A site built mostly from strands and loops, with aromatic rings lying among polar and charged side chains, poses a chemical problem: a binder must cover the greasy surfaces without leaving the polar groups unpartnered. Here that site belongs to a small secreted protein from Dikarya.

Target sequence: MRFSVTSAIAIIAGLTASGSAFVIDTFSGTNCDVVVQTGVNIWDNTCATWPEGFRSFKITVWGGSHQYAYFFAPDNCGSLPGAIGQGYVDSTTNNFRLGDCYHFNGASANAIASYAG

Starting 72-residue minibinder: MLEINILLEDGTKLRAEVDPEEAGIQRVKTKGNDYFIELVKDKNGELIVTKVFDENGKELPIKQVMFRKLDQ

All structures and shifts in binding described here are computed predictions, not laboratory observations. Each round alters the current lead, initially the starting design. Residues are the binder's unless marked as the target's.

Problem: Is the L2Y/V65Y/F67L version a better binder than the current lead?

Solution: No, it is predicted to be far poorer. In the lead, Leu2 on strand 1 touches target His103, while Val65 and Phe67 on strand 6 together cover target His103, Phe104 and Asn105. The variant cannot be placed reliably, and no single change can be blamed.

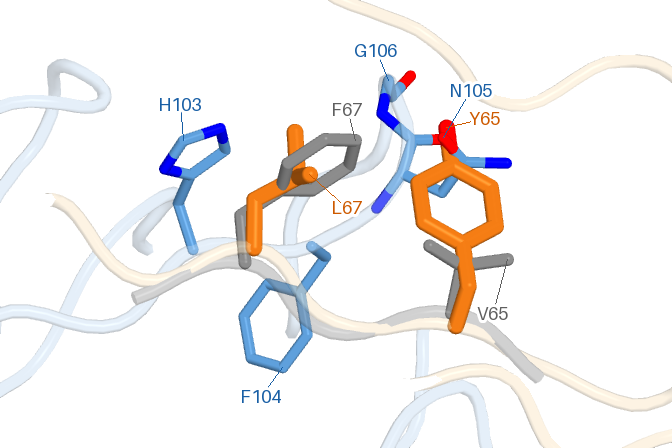
F67L/V65Y is overlaid on the earlier pose, with old side chains gray, new ones orange and target His103 to Gly106 blue. Dashes in these pictures mark polar contacts in a single prediction; only those that persist from model to model count as bonds in the text.

Problem: Does K63R improve recognition of the target?

Solution: No, predicted recognition is essentially unaffected. Lys63 on strand 6 only grazes target Pro81 and Gln86, and arginine finds no lasting contact, so little seems to be at stake.

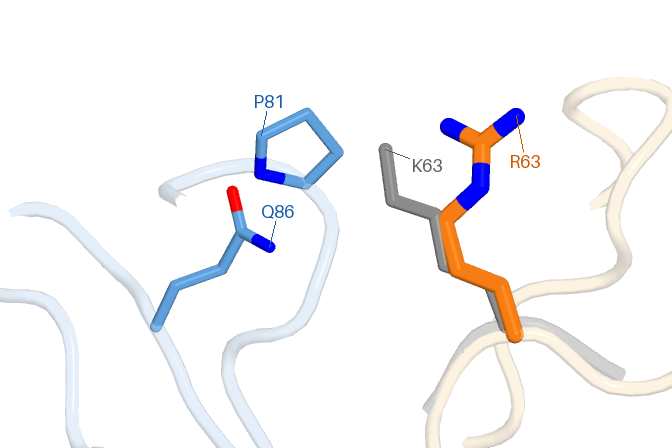
K63R is shown with target Pro81 and Gln86.

Problem: Would F67Y be a gain or a loss for binding?

Solution: A large predicted loss. Phe67 pairs its backbone with target His103 and lies against that residue and the next two. Tyrosine adds only a hydroxyl, yet no dependable complex emerges, suggesting that the extra bulk or polarity fits badly here.

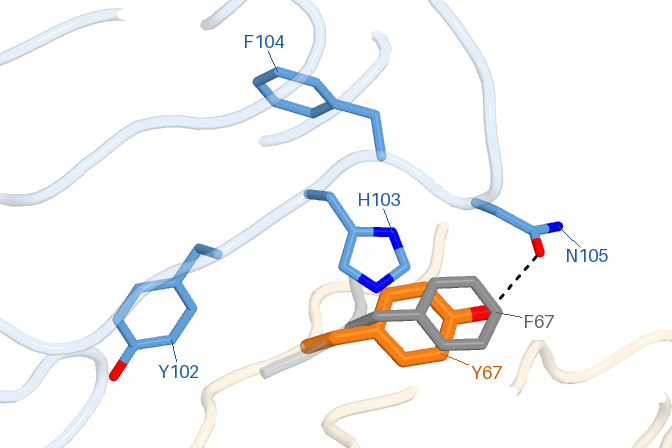
F67Y is shown with target Tyr102 to Asn105.

Problem: In which direction, if any, does R68I move binding?

Solution: Sharply downward, in the model. Arg68 on strand 6 forms a salt bridge with target Asp100 and rests against target Tyr102 and the like-charged Arg97. Isoleucine still touches target Asp100 and Tyr102 but cannot pair charges. That probably costs more than a new bridge from Glu3 to target Arg97 returns.

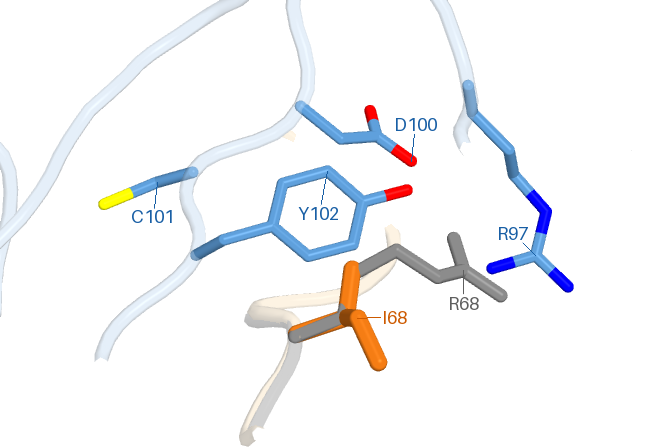
R68I is shown with target Arg97, Asp100 and Tyr102.

Problem: Does V65T/F67I/R68F make a better binder?

Solution: No, a much poorer one is predicted. Thr65 still meets target Asn105, but Ile67 misses target Phe104 and Phe68 gives up the salt bridge. Lys69 also loses its backbone hydrogen bond to target Cys101, so several losses may add up.

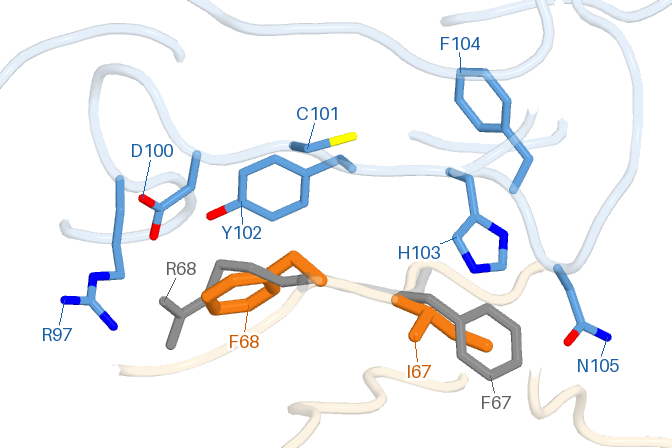
F67I/R68F is shown with target Arg97 and Asp100 to Asn105.

Problem: Does Q64E confer improved recognition?

Solution: No, modelled recognition stays about level. Gln64 on strand 6 lies against target Ile84 and Gly85 and hydrogen-bonds to target Gln86. Glutamate loses the bond to that residue's backbone but keeps the side-chain bond and the packing, which apparently suffices.

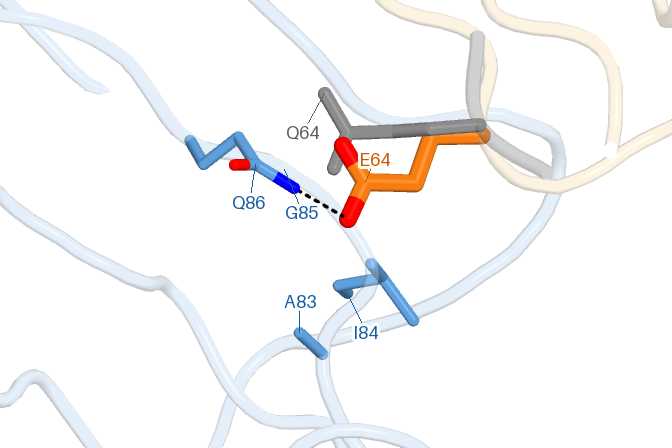
Q64E is shown with target Ala83 to Gln86.

Problem: Is L7M/E46Q/M66K a gain or a loss?

Solution: A heavy computed loss, with no trustworthy placement. Leu7 on strand 1 has no stable contact in the lead, and Glu46 on strand 5 touches target Thr30. Met66 on strand 6 nestles among target Phe57, Tyr102 and Phe104. Burying lysine's charge there is a likely cause, though it is not tested alone.

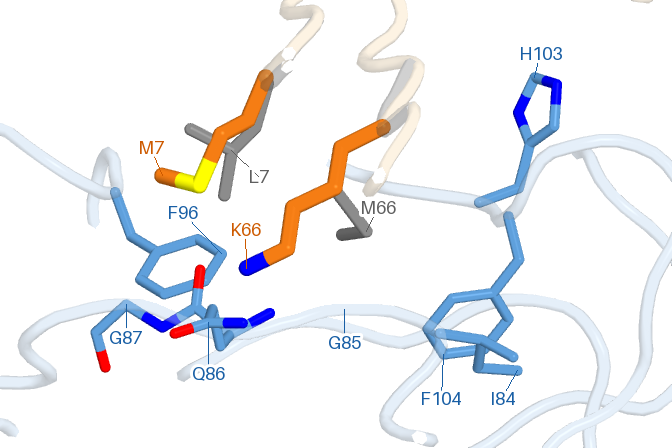
M66K/L7M is overlaid on the earlier pose beside target Gln86, Phe96 and Phe104.

Problem: Which way, if any, does N44D shift binding?

Solution: There is no clear predicted shift. Asn44, in a loop, brushes target Arg55, and aspartate forms a salt bridge with it. Perhaps the cost of shedding water offsets the attraction.

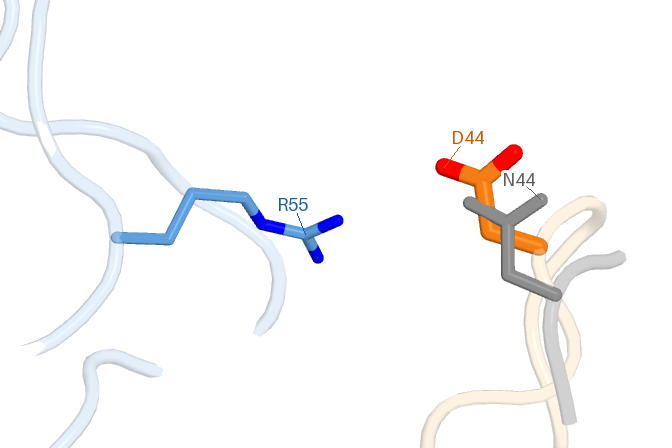
N44D is shown with target Arg55.

Problem: Is E22K/K29E/F67Y a better binder than the current lead?

Solution: No, it is expected to be far poorer, and its position on the target is uncertain. Neither Glu22 in a loop nor Lys29 on strand 3 holds the target in the lead. F67Y, already damaging alone, could explain the result.

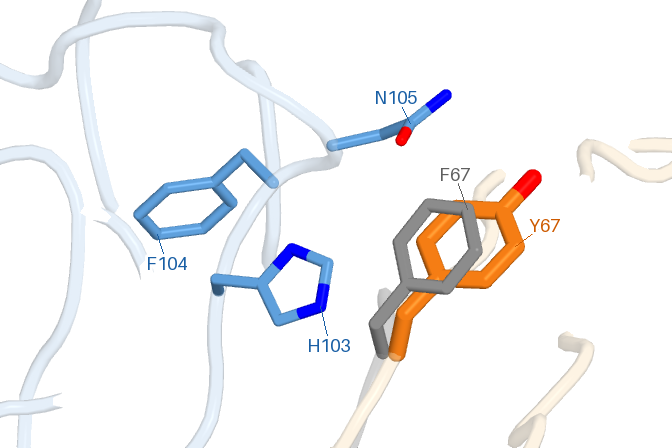
F67Y is shown with target His103, Phe104 and Asn105.

Problem: Does N44Y/Q64M/R68E improve recognition?

Solution: No, predicted recognition worsens. Tyr44 finds no regular partner, and Met64 keeps packing but forfeits the hydrogen bonds. Glu68 bridges to target Arg97 and bonds to target Tyr102, yet sits near the negative target Asp100. The charge reversal may simply trade one repulsion for another.

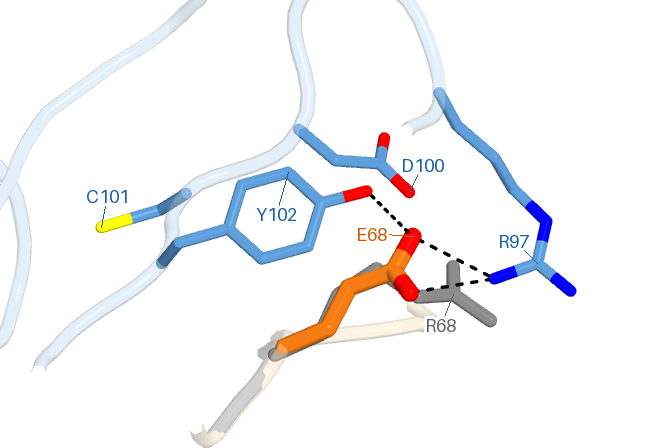
R68E is shown with target Arg97, Asp100 and Tyr102.

Problem: Would Q64N be a gain or a loss?

Solution: A predicted gain, and this becomes the current lead. Asparagine, one carbon shorter, still bonds to target Gln86 but takes target Ala83 as its backbone partner. Val65 gains a backbone bond to target Asn105, Leu7 reaches target Gln86, and Met66 exchanges target Tyr102 for Phe96. The shorter amide plausibly lets strand 6 settle more snugly.

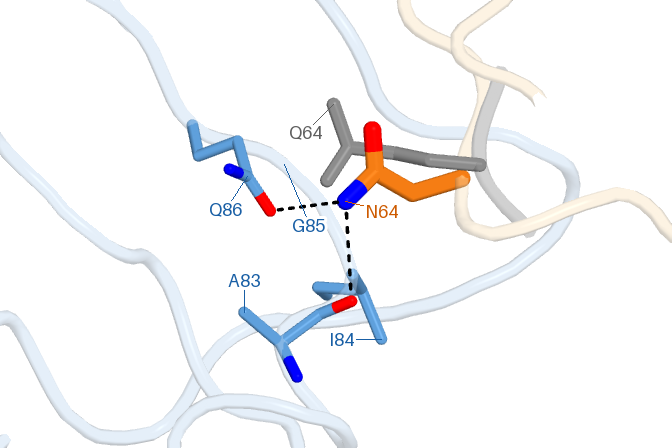
Q64N is shown with target Ala83 to Gln86.

Problem: In which direction, if any, does T30H/K41L/K69D move binding?

Solution: Upward, as modelled, and all three changes join Asn64 in the current lead. Positions 30 and 41, on strands 3 and 4, make no persistent contact before or after. Asp69 on strand 6 keeps the backbone bond to target Cys101 but drops lysine's contacts with target Asn31. Leu2 regains target His103, while Val65 loses its new backbone bond. These contacts do not explain the improvement.

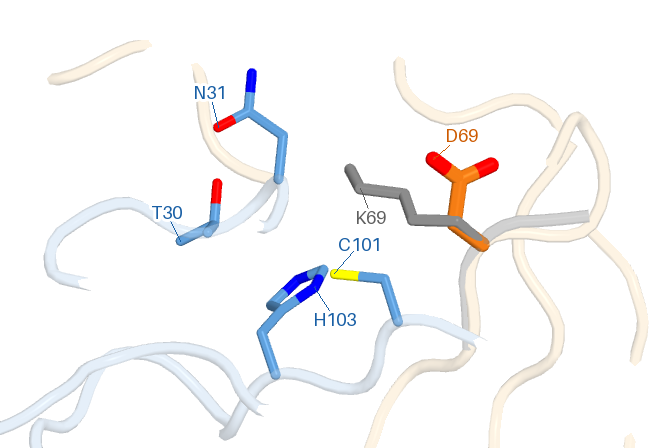
K69D is shown with target Asn31 and Cys101.

Problem: Is the E46R version a better binder?

Solution: No, it is predicted to be much poorer. In the current lead, Glu46 forms a salt bridge with target Arg55. Arginine would set two positive charges face to face, which may be why no convincing complex results.

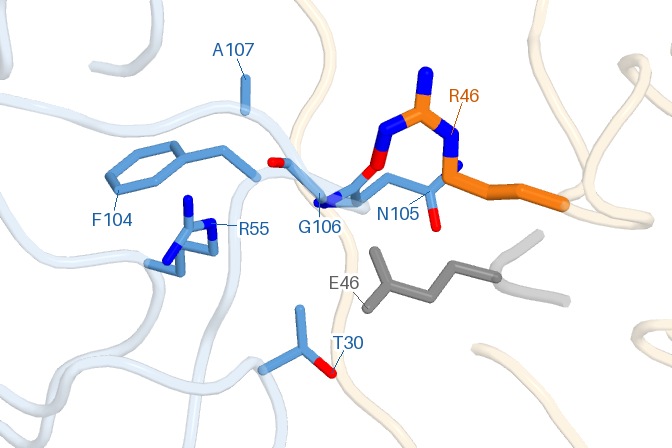
E46R is shown with target Thr30, Arg55 and Asn105.

Problem: Does D69M confer improved recognition?

Solution: No, computed recognition is much the same, so Asp69 stays. Methionine adds packing against target Asn31 and Cys101 and preserves the backbone bond, which may matter more here than the side chain.

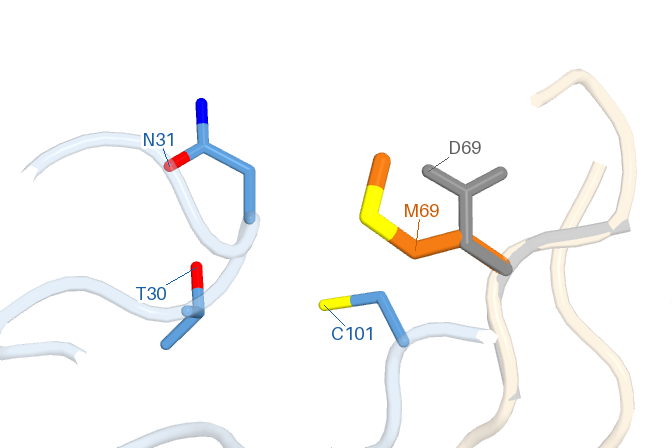
D69M is shown with target Thr30, Asn31 and Cys101.

Problem: Is L7Q/E46K/F67M a gain or a loss?

Solution: A large modelled loss. Gln7 scarcely reaches target Gln86, Lys46 swaps the bridge with target Arg55 for a hydrogen bond to target Asn31, and Asn64 loses its hydrogen bonds. Met67, like isoleucine earlier, misses target Phe104, hinting that this contact needs the phenyl ring.

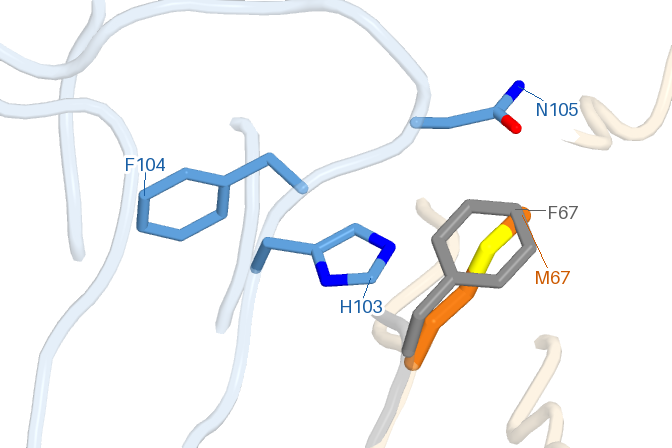
F67M is shown with target His103, Phe104 and Asn105.

Problem: Which way, if any, does N64L/V65I/R68K shift binding?

Solution: Steeply downward in the prediction, with no reliable arrangement to inspect. Leucine cannot reproduce the amide's bonds to target Ala83 and Gln86, isoleucine adds bulk beside target Asn105, and lysine has less reach toward target Asp100. Any of these could contribute.

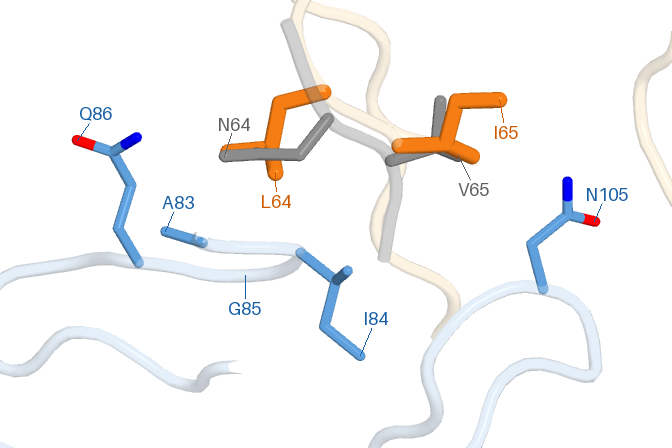
N64L/V65I is shown with target Ala83, Gln86 and Asn105.

Problem: Does L7P/V65T/F67S make a better binder?

Solution: No, a far poorer one is expected, and its placement is unresolved. Serine removes the ring lying along target His103 to Asn105, and proline may distort strand 1. The share due to Thr65 is unknown.

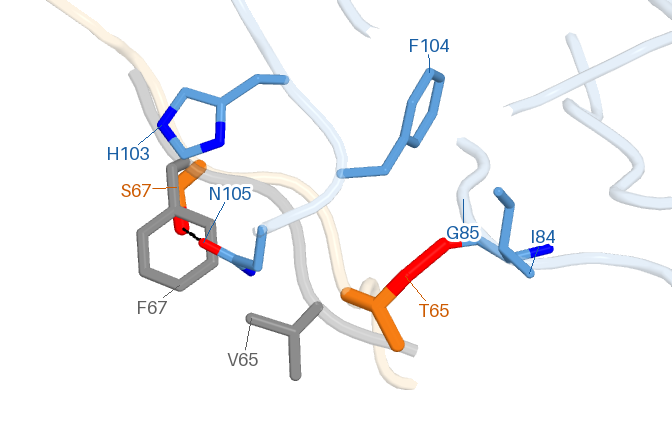
F67S/V65T is shown with target Ile84, Gly85 and His103 to Asn105.

Problem: Does N64Q improve recognition?

Solution: No, modelled recognition worsens. Glutamine returns to the backbone of target Gln86 in place of Ala83, Leu7 loses target Gln86, and Met66 shifts from target Phe96 back to Tyr102. This reversal supports the idea that the amide's length matters.

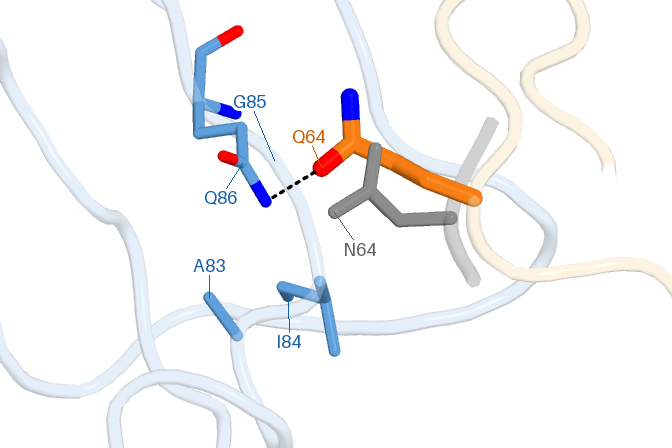
N64Q is shown with target Ala83 to Gln86.

Problem: Would K13N/V65Q/R68F be a gain or a loss?

Solution: A large predicted loss, without a credible bound structure. Lys13 on strand 2 only skims target Asn95 in the lead. Removing Arg68's bridge to target Asp100 is a likelier cause, although Gln65 might also fit poorly against target Asn105.

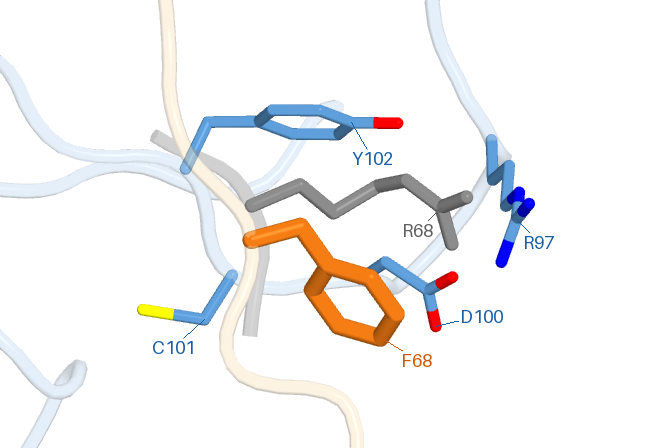
R68F is shown with target Arg97, Asp100 and Tyr102.

The best design overall carries T30H/K41L/Q64N/K69D and is predicted to bind far better than the start, with a confidently modelled interface.

Final sequence: MLEINILLEDGTKLRAEVDPEEAGIQRVKHKGNDYFIELVLDKNGELIVTKVFDENGKELPIKNVMFRDLDQ

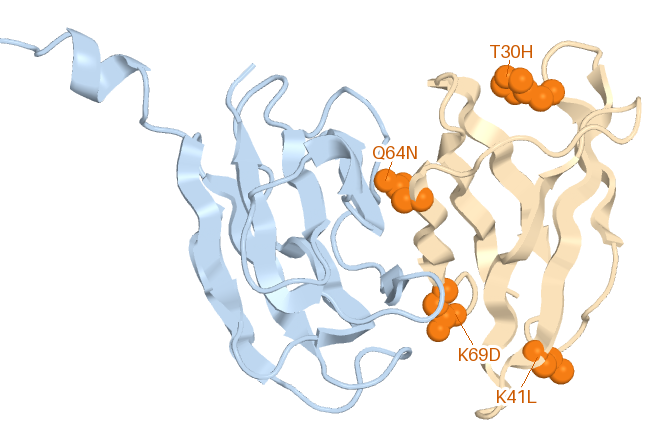
The final complex shows the target in pale blue and the binder in pale orange, with side chains that differ from the start as orange spheres.

For this target, the predictions favor a binder whose strand 6 pairs its backbone with target Cys101 and His103. Along that strand they favor a short amide at 64 for target Ala83 and Gln86, phenylalanine at 67 against target His103 to Asn105, and arginine at 68 for target Asp100. A nonpolar methionine at 66 among the target's aromatic rings and a compact valine at 65 also seem worth keeping, though neither is changed alone. Position 69 accepts aspartate or methionine.

Beyond that strand, the predictions favor an acid at 46 facing target Arg55, while Leu2, Leu7 and Ile48 supply flanking packing. They argue against tyrosine or nonaromatic residues at 67, replacing Arg68, and positive charge at 46 or, probably, 66. An extra salt bridge or more packing at the rim does not by itself promise better predicted binding.